This site on a bacterial VOC domain-containing protein poses a problem of mixed chemistry. Its strands display aromatic and aliphatic side chains alongside charged ones, its loops carry tyrosines and many acidic groups, and a short helical stretch adds more hydrophobic surface. A binder has to cover the greasy parts without leaving buried charges unpaired.

The target: MAGVTGIGGVFFKSEDPIALRNWYKEKLGIDSDEYGKVFLWNSVKQPGIGRTIWAPFKEETTYFEPSQKQFMINFRVDDLVELAEELQLKGVEILAPILEESYGKFAHILDLEGNKIELWEPIGENILDLANEETS

The starting binder, a 120-residue nanobody: QLQLVESGGGLVQAGGSMRLSCAASGTGTIEVMGWHRQAPGKQRELVARIIDGRPAYDDSVKGRFTISRDNTKNTVYLQMNSLKVEDTAVYYCAALVPNKERPVALLPYWGQGTQVTVSS

Predicted structure:
Amino acid sequence: MAGVTGIGGVFFKSEDPIALRNWYKEKLGIDSDEYGKVFLWNSVKQPGIGRTIWAPFKEETTYFEPSQKQFMINFRVDDLVELAEELQLKGVEILAPILEESYGKFAHILDLEGNKIELWEPIGENILDLANEETS
Amino acid sequence: QLQLVESGGGLVQAGGSMRLSCAASGTGTIEVMGWHRQAPGKQRELVARIIDGRPAYDDSVKGRFTISRDNTKNTVYLQMNSLKVEDTAVYYCAALVPNKERPVALLPYWGQGTQVTVSS
């Protein structure tokens, strides 16, 4: 039951995020701000609207630590506490206690090659969903 | 802190039109804006929202209501046409803003509400 339901974010280091965002706007039509660009999608198998954040970060960010890689992927999950328990049984270390906030739960792992992965369970996003989408 | 201020409500006869406005002030990028309503004795329900220029509507208002947004003024509008008595409610503006520490998370903000009364 617990698992990844989508890509929540693609984060990567950039020497000059403003210049890079302007290049993407001009060449590919990706109009972003300091938080990146939100891409919306519908899942065929799950109700509601998903989103994926494309975001360059300054080279100096500590958000990717302890990874030395130039990127971090955020995966959206449906039940982070259950998934974290399953990962530990499979020998995957959860790098720090699950961060539980009013807006979501977050955990971090390293994959086989030392890439940092952020696991994110959204909370409190019902304003995005229309009340009658699941009926009729 | 983001603040949302609604305006444009009031009394209108059935079949009439009304335009609501919601101006956002404060810091931060607003990813989603929308309108909810709460009729007497009922729960608050989403009426319309707009994400990246793409509107969506509750079935009860499709074809009669139009949501639009002016990003230069951080203002969202709800044009309400062919109003019915059952549209009577307090209308609340809502917005979602990225969390600065966790940008994948969106924080909700609400306005104070504006009354719309549709008389027969």

Numbering is sequential along each chain and follows no antibody scheme. The structures and outcomes all come from a prediction model, so they are plausible estimates and not measurements. Each design is compared with its parent, the best variant up to that point.

## Design 1: A95I

Carrying A95I, the binder forms an interaction predicted to match the parent's. This CDR3 alanine only grazes target I127, and isoleucine finds no consistent partner. Elsewhere the binder loses the salt bridge from D52 to target K37 and the packing of N99 on target Y103, but its E31 also moves clear of the like charge on target D33, so the effects may cancel. The parent stays.

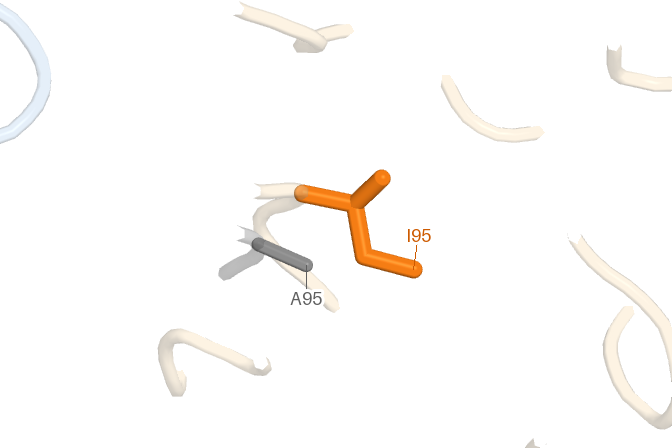
A95I, with the old side chain in gray and the new in orange; target residues, blue in these close-ups, are too distant to appear here. In every panel, a dashed line is a polar contact in that particular model; the text counts only contacts that most of the models share.

## Design 2: D52E

Introduce D52E and you get no real shift in predicted binding. The CDR2 aspartate forms a salt bridge with target K37. Glutamate keeps the charge on a longer arm, which may be why it is tolerated, though the pose is too uncertain to say whether the bridge survives. The mutation is not kept.

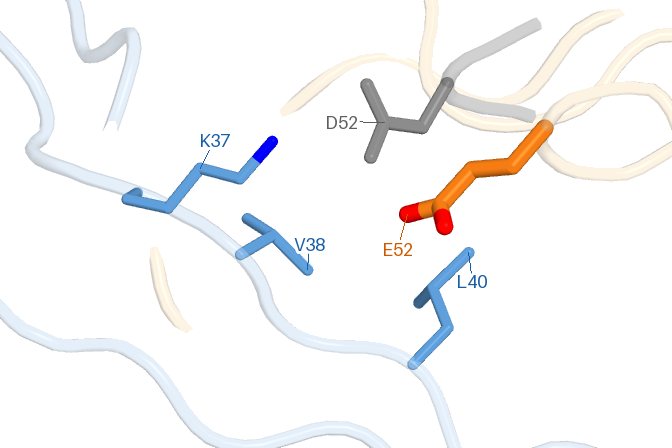
D52E beside target K37, V38 and L40.

## Design 3: N99W/V104Q/L107W

With the parent as the baseline, N99W/V104Q/L107W lowers predicted affinity. In the parent's CDR3, N99 and L107 lie against target Y103, while V104 sits among target F11, I53, F106 and W120. The variant cannot be placed reliably. A polar amide in that hydrophobic pocket is a plausible cost, but so is crowding by two tryptophans.

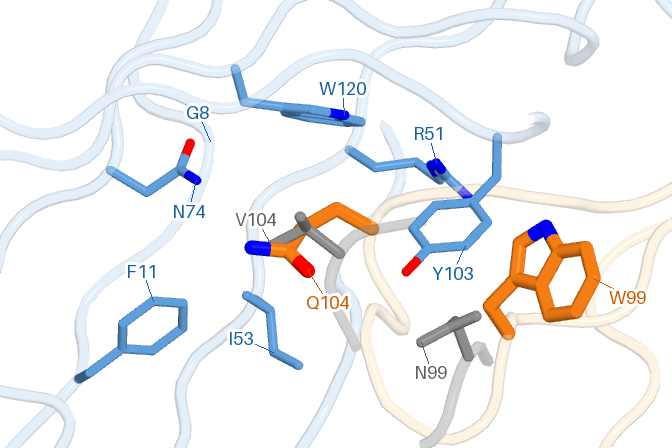
V104Q and N99W, with target residues including F11, I53, Y103 and W120.

## Design 4: A56V/P103G/L106I

In this model, A56V/P103G/L106I appears to leave the nanobody worse at binding. The parent's A56 brushes target L130, its P103 rests on target Y35, and its L106 on target R51. Trading proline for glycine could loosen CDR3, but with three mutations and no dependable pose, the cause stays open.

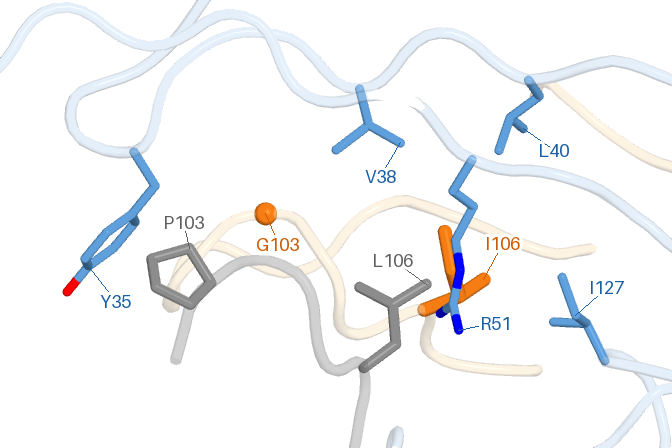
L106I and P103G near target Y35, V38, L40, R51 and I127.

## Design 5: R102I

With R102I in place, predicted binding falls. The CDR3 arginine lies against target Y103 and F106. Isoleucine is hydrophobic enough for such neighbours, but it is short, branched and uncharged. Its placement is uncertain, so I can only infer that arginine's reach or charge matters here.

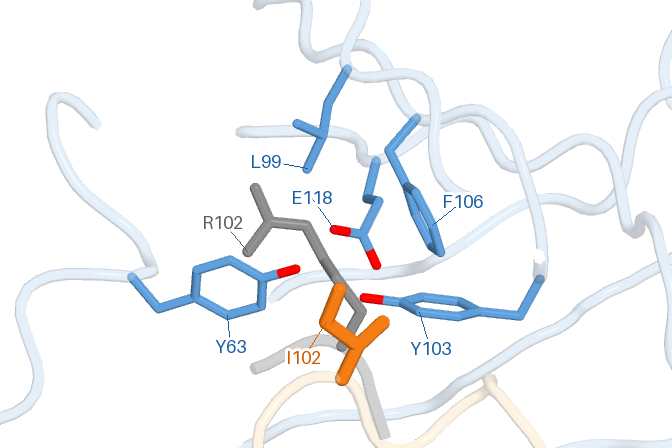
R102I among target Y63, L99, Y103, F106 and E118.

## Design 6: T29R

Carrying T29R, the binder is predicted to interact far more strongly than the parent. The CDR1 threonine hydrogen-bonds to target D33 and packs against D33 and Y35. Arginine keeps the packing and makes a salt bridge, probably a better match for the carboxylate.

The pose shifts too. Binder A56, R102 and P103 gain contacts with target L130, L99 and F57, respectively, and binder E31 escapes the like charge of target D33. The binder gives up the D52 bridge to target K37 and the D59 packing on target N132. This design becomes the parent.

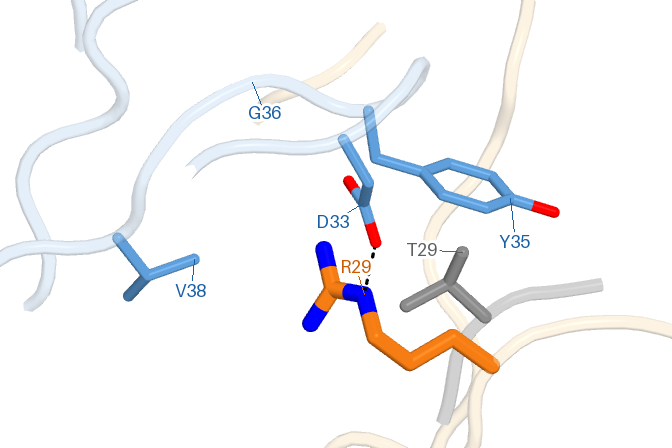
T29R beside target D33, Y35, G36 and V38.

## Design 7: R102W

Introduce R102W and you get a steep decline in computed binding. In the current parent, R102 packs against target L99 and F106 and forms a salt bridge with target E118. Tryptophan offers plenty of surface but cannot replace that charge pair, and it yields no trustworthy pose. As with isoleucine, hydrophobicity alone seems insufficient.

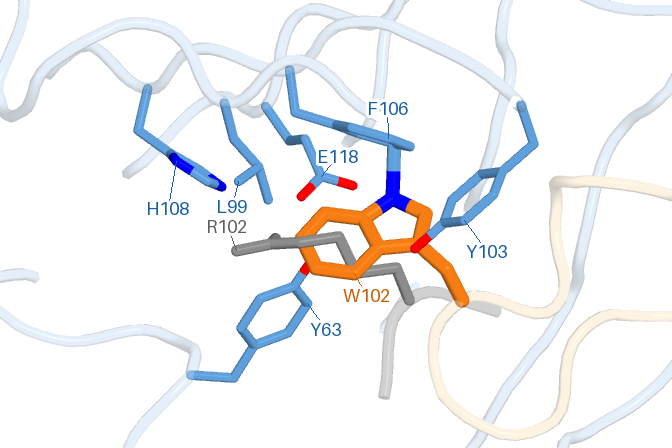
R102W, with target residues including L99, F106, H108 and E118.

## Design 8: E31D/L96P/R102T

Against the parent, E31D/L96P/R102T sharply lowers predicted affinity. The parent's E31 only skims target V38 and R51, and its L96 leans on target I127. The variant has no reliable pose. Losing the bridge from binder R102 to target E118 would fit the earlier results, although proline at 96 could also distort the CDR3 backbone.

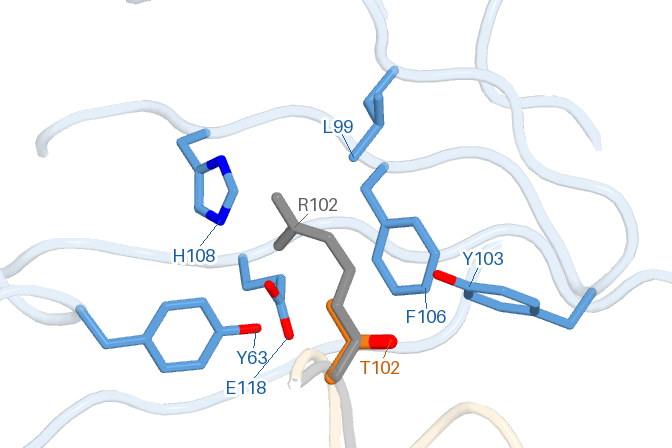
R102T, with target residues including L99, Y103, F106 and E118.

## Design 9: R29Y

In this model, R29Y appears to leave the nanobody much worse at binding. Tyrosine could in principle pack against target Y35 as arginine does, but it has no positive charge to offer target D33. The new pose is unresolved, and the missing salt bridge is my best guess at the cause.

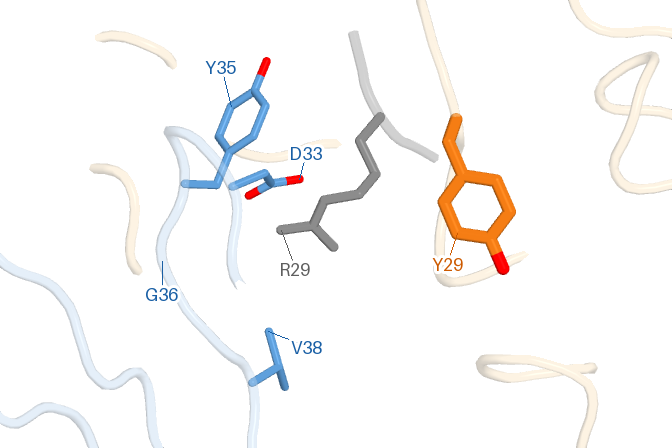
R29Y laid onto the parent's pose, beside target D33, Y35, G36 and V38.

## Design 10: N99H

With N99H in place, predicted binding rises. The CDR3 asparagine hardly reaches target Y35 and Y103, whereas histidine both packs against Y103 and hydrogen-bonds to it. A compact polar ring seems well suited to a tyrosine, which offers an aromatic surface and a hydroxyl. Binder P103 also picks up target F11. N99H joins T29R in the parent.

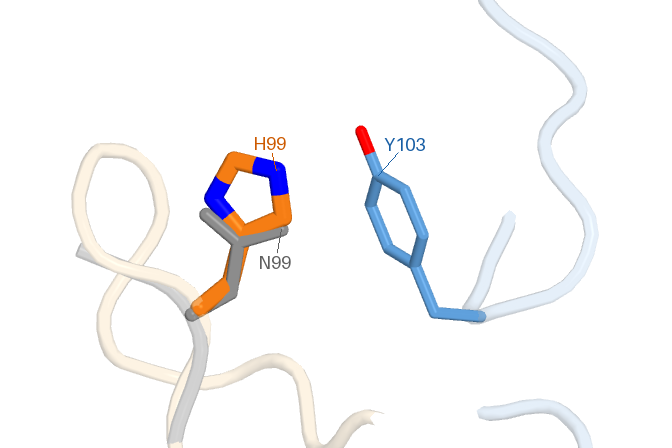
N99H next to target Y103.

## Design 11: R49F/A105I/L107I

Carrying R49F/A105I/L107I, the binder forms a far weaker predicted interaction than the parent. In CDR2, F49 extends the arginine's contact with target I127 to target I49 and L128. In CDR3, I105 touches target F106 as well as Y103. But binder I107 nearly lets go of target Y103, and binder H99 loses both its packing and its hydrogen bond there. The disruption around that tyrosine may outweigh the added hydrophobic contact, though no single mutation can be blamed.

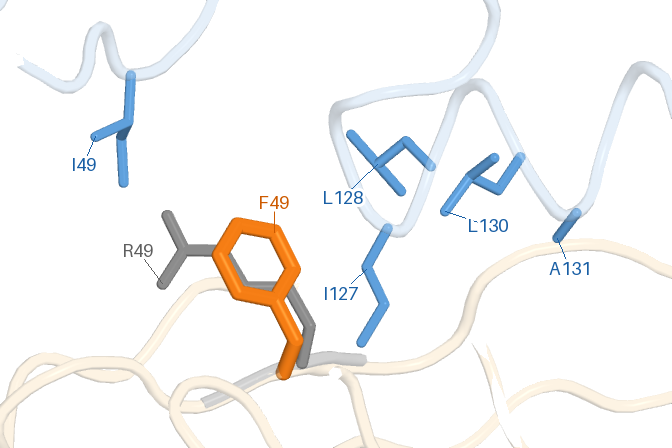
R49F against target I49, I127, L128, L130 and A131.

## Design 12: P55T/A94V/P103L

Introduce P55T/A94V/P103L and you get an improvement in modelled binding. In CDR2, P55 has no lasting contact, while T55 makes a backbone-to-backbone hydrogen bond with target E133, perhaps because removing proline frees the main chain. Binder position 94 grazes target I127 before and after. In CDR3, L103 keeps the proline's contact with target F57 and exchanges target F11 for Y35, a reasonable setting for leucine.

Binder H36 and L96 come off target I127, and binder R102 off target L99. The net gain cannot be divided among the mutations, and all three are carried forward.

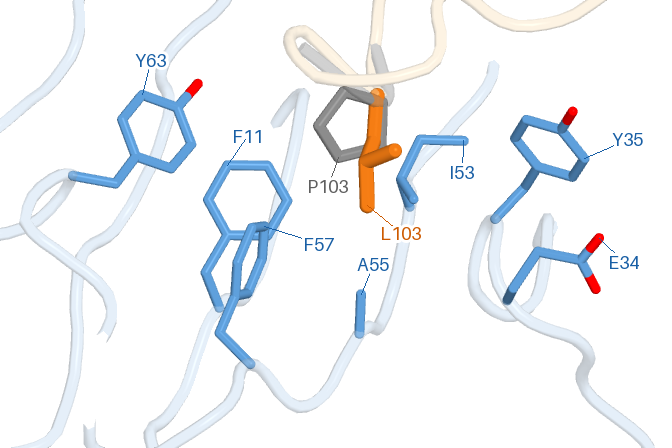
P103L, with target residues including F11, Y35, I53 and F57.

## Design 13: G53Q/V104T/L106Y

Relative to the new parent, G53Q/V104T/L106Y lowers expected affinity. Binder Q53 loses the glycine's faint touch on target T135. Binder T104 stays in the pocket and keeps its backbone hydrogen bond to target R51, but drops target N74 and F106. Binder Y106 adds a hydrogen bond to R51 and reaches target L128.

Despite other new contacts, binder E31 loses a salt bridge to target R51, and binder H99 its hydrogen bond to target Y103. These losses, or a hydroxyl in the largely hydrophobic pocket, could explain the result.

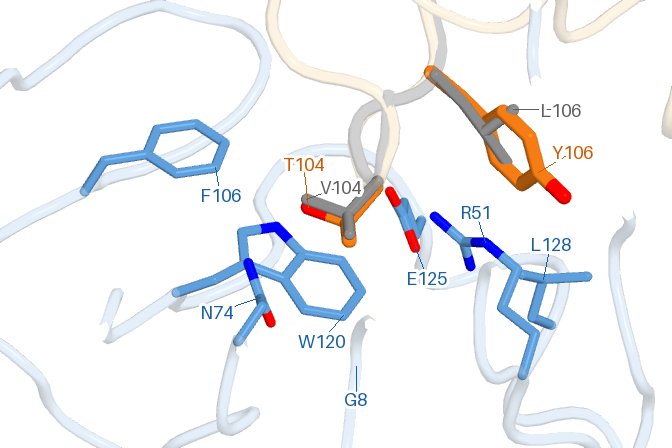
V104T and L106Y, with target residues including R51, N74, F106, W120 and L128.

## Design 14: R29Y/G53I/Y57F

In this model, R29Y/G53I/Y57F appears to make a much poorer binder. Y29 holds none of the arginine's contacts with target D33 and Y35. In CDR2, I53 finds no steady partner, and F57 packs against target E133 just as the tyrosine does. Since R29Y alone is very costly in an earlier parent, it is the likeliest cause here.

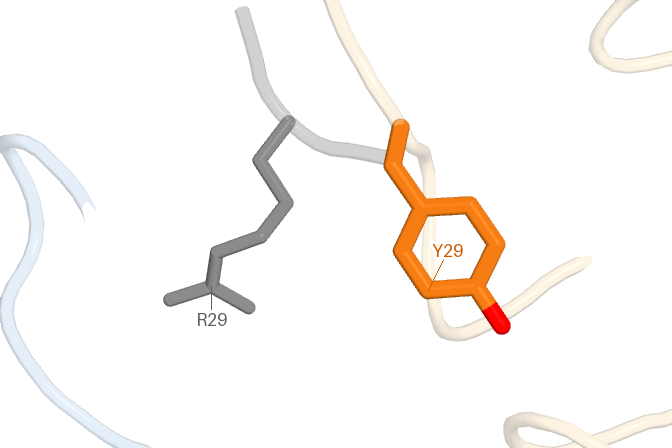
R29Y, with the parent laid onto the new pose and no target residue near enough to draw.

## Design 15: R49H/Y57F/A105G

With R49H/Y57F/A105G in place, computed binding falls. The parent's R49 packs against target I127 and hydrogen-bonds to target N132, and the shorter histidine trades both for target L128. Binder F57 leaves target E133 and only brushes L130, while binder G105, lacking the methyl group, scarcely meets target Y103. All three positions give something up, so the cost may be shared.

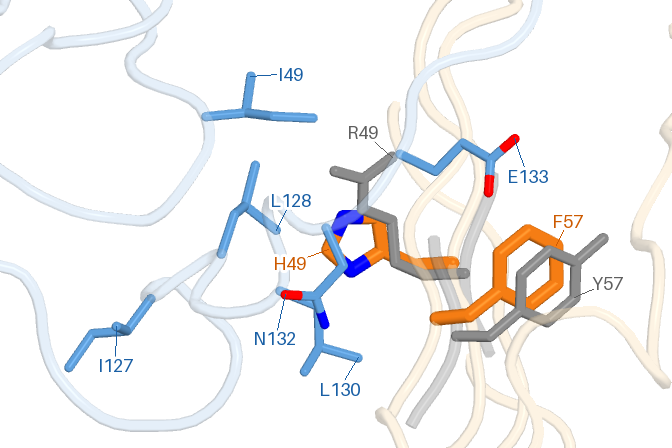
R49H and Y57F, with target residues including I127, L128, N132 and E133.

## Design 16: V32Y

Carrying V32Y, the binder is predicted to hold the target more weakly than the parent does. The CDR1 valine touches both I127 and L128 on the target's helix, and tyrosine keeps only L128. Binder R49 also comes off target I127, and binder Y57 off target E133, suggesting that the ring is too large to fit without disturbing its neighbours.

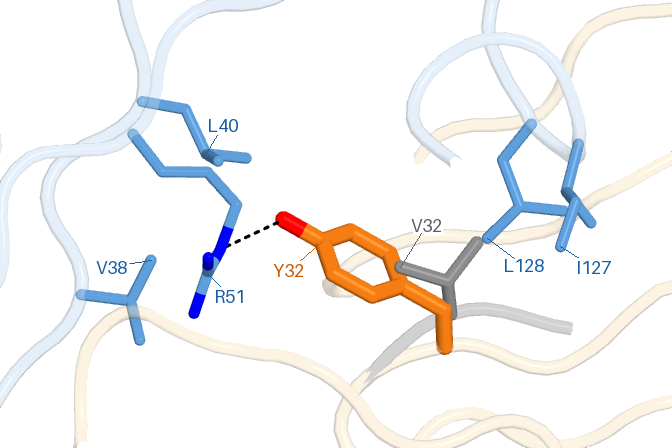
V32Y among target V38, L40, R51, I127 and L128.

## Design 17: Y57K/V94L/A105V

Introduce Y57K/V94L/A105V and you get a large drop in predicted binding. Binder K57 replaces packing on target E133 with glancing contacts along that loop. Binder L94 now packs against target I127, and binder V105 adds target F106 to Y103. The pose shifts, however: binder V32 and L46 lose target I127, and binder E31 loses its bridge to target R51. The extra bulk may displace the binder, but the lysine could contribute too. The parent stays.

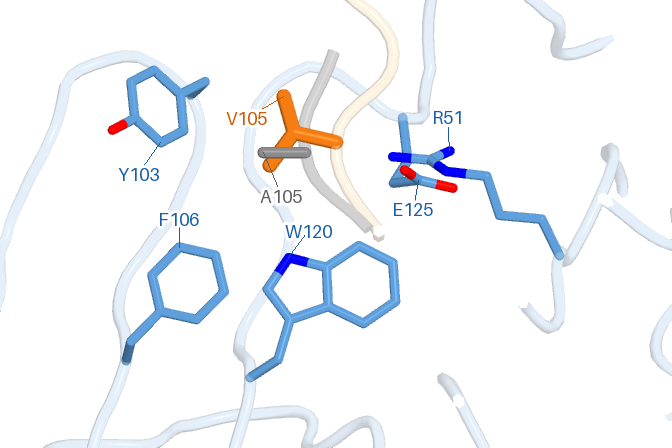
A105V among target R51, Y103, F106, W120 and E125.

## What the target wants

The best design overall is design 12, which carries T29R/P55T/A94V/N99H/P103L. Its interface is modelled with confidence, and it is predicted to bind far better than the start.

Its sequence: QLQLVESGGGLVQAGGSMRLSCAASGTGRIEVMGWHRQAPGKQRELVARIIDGRTAYDDSVKGRFTISRDNTKNTVYLQMNSLKVEDTAVYYCVALVPHKERLVALLPYWGQGTQVTVSS

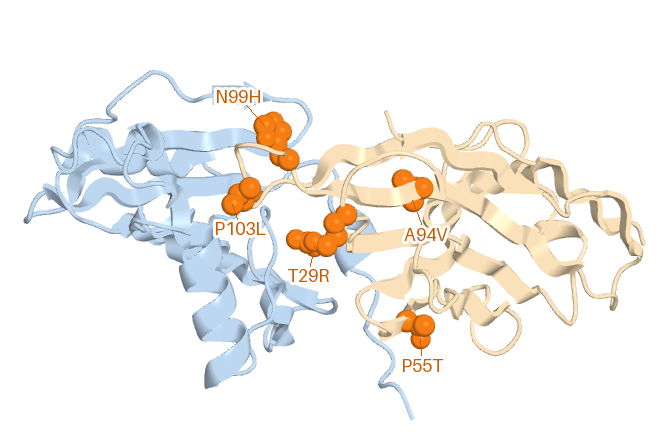
The final complex, with the target in pale blue, the binder in pale orange and the side chains that differ from the start as orange spheres.

The predictions most clearly favor two binder arginines, each combining packing with a salt bridge: R29 with target D33, and R102 with target E118. They also favor histidine at 99 to engage target Y103, and a compact valine over tyrosine at 32 against the target's helix. Single mutations support each of these preferences.

The evidence from combined mutations is softer. It favors valine at binder position 104 in the pocket by target I53, F106 and W120, leucine at 103 against target Y35 and F57, and alanine at 105 and leucine at 107 beside target Y103. In CDR2, it favors R49 and the T55 backbone hydrogen-bonding to target N132 and E133, respectively.

The predictions argue against uncharged replacements at 29 or 102 and, more tentatively, against polar groups at 104 or extra bulk at 105. Larger hydrophobic side chains often gain contacts here in designs that fare worse overall, so added packing looks most promising where it leaves the main charge pairs and hydrogen bonds intact.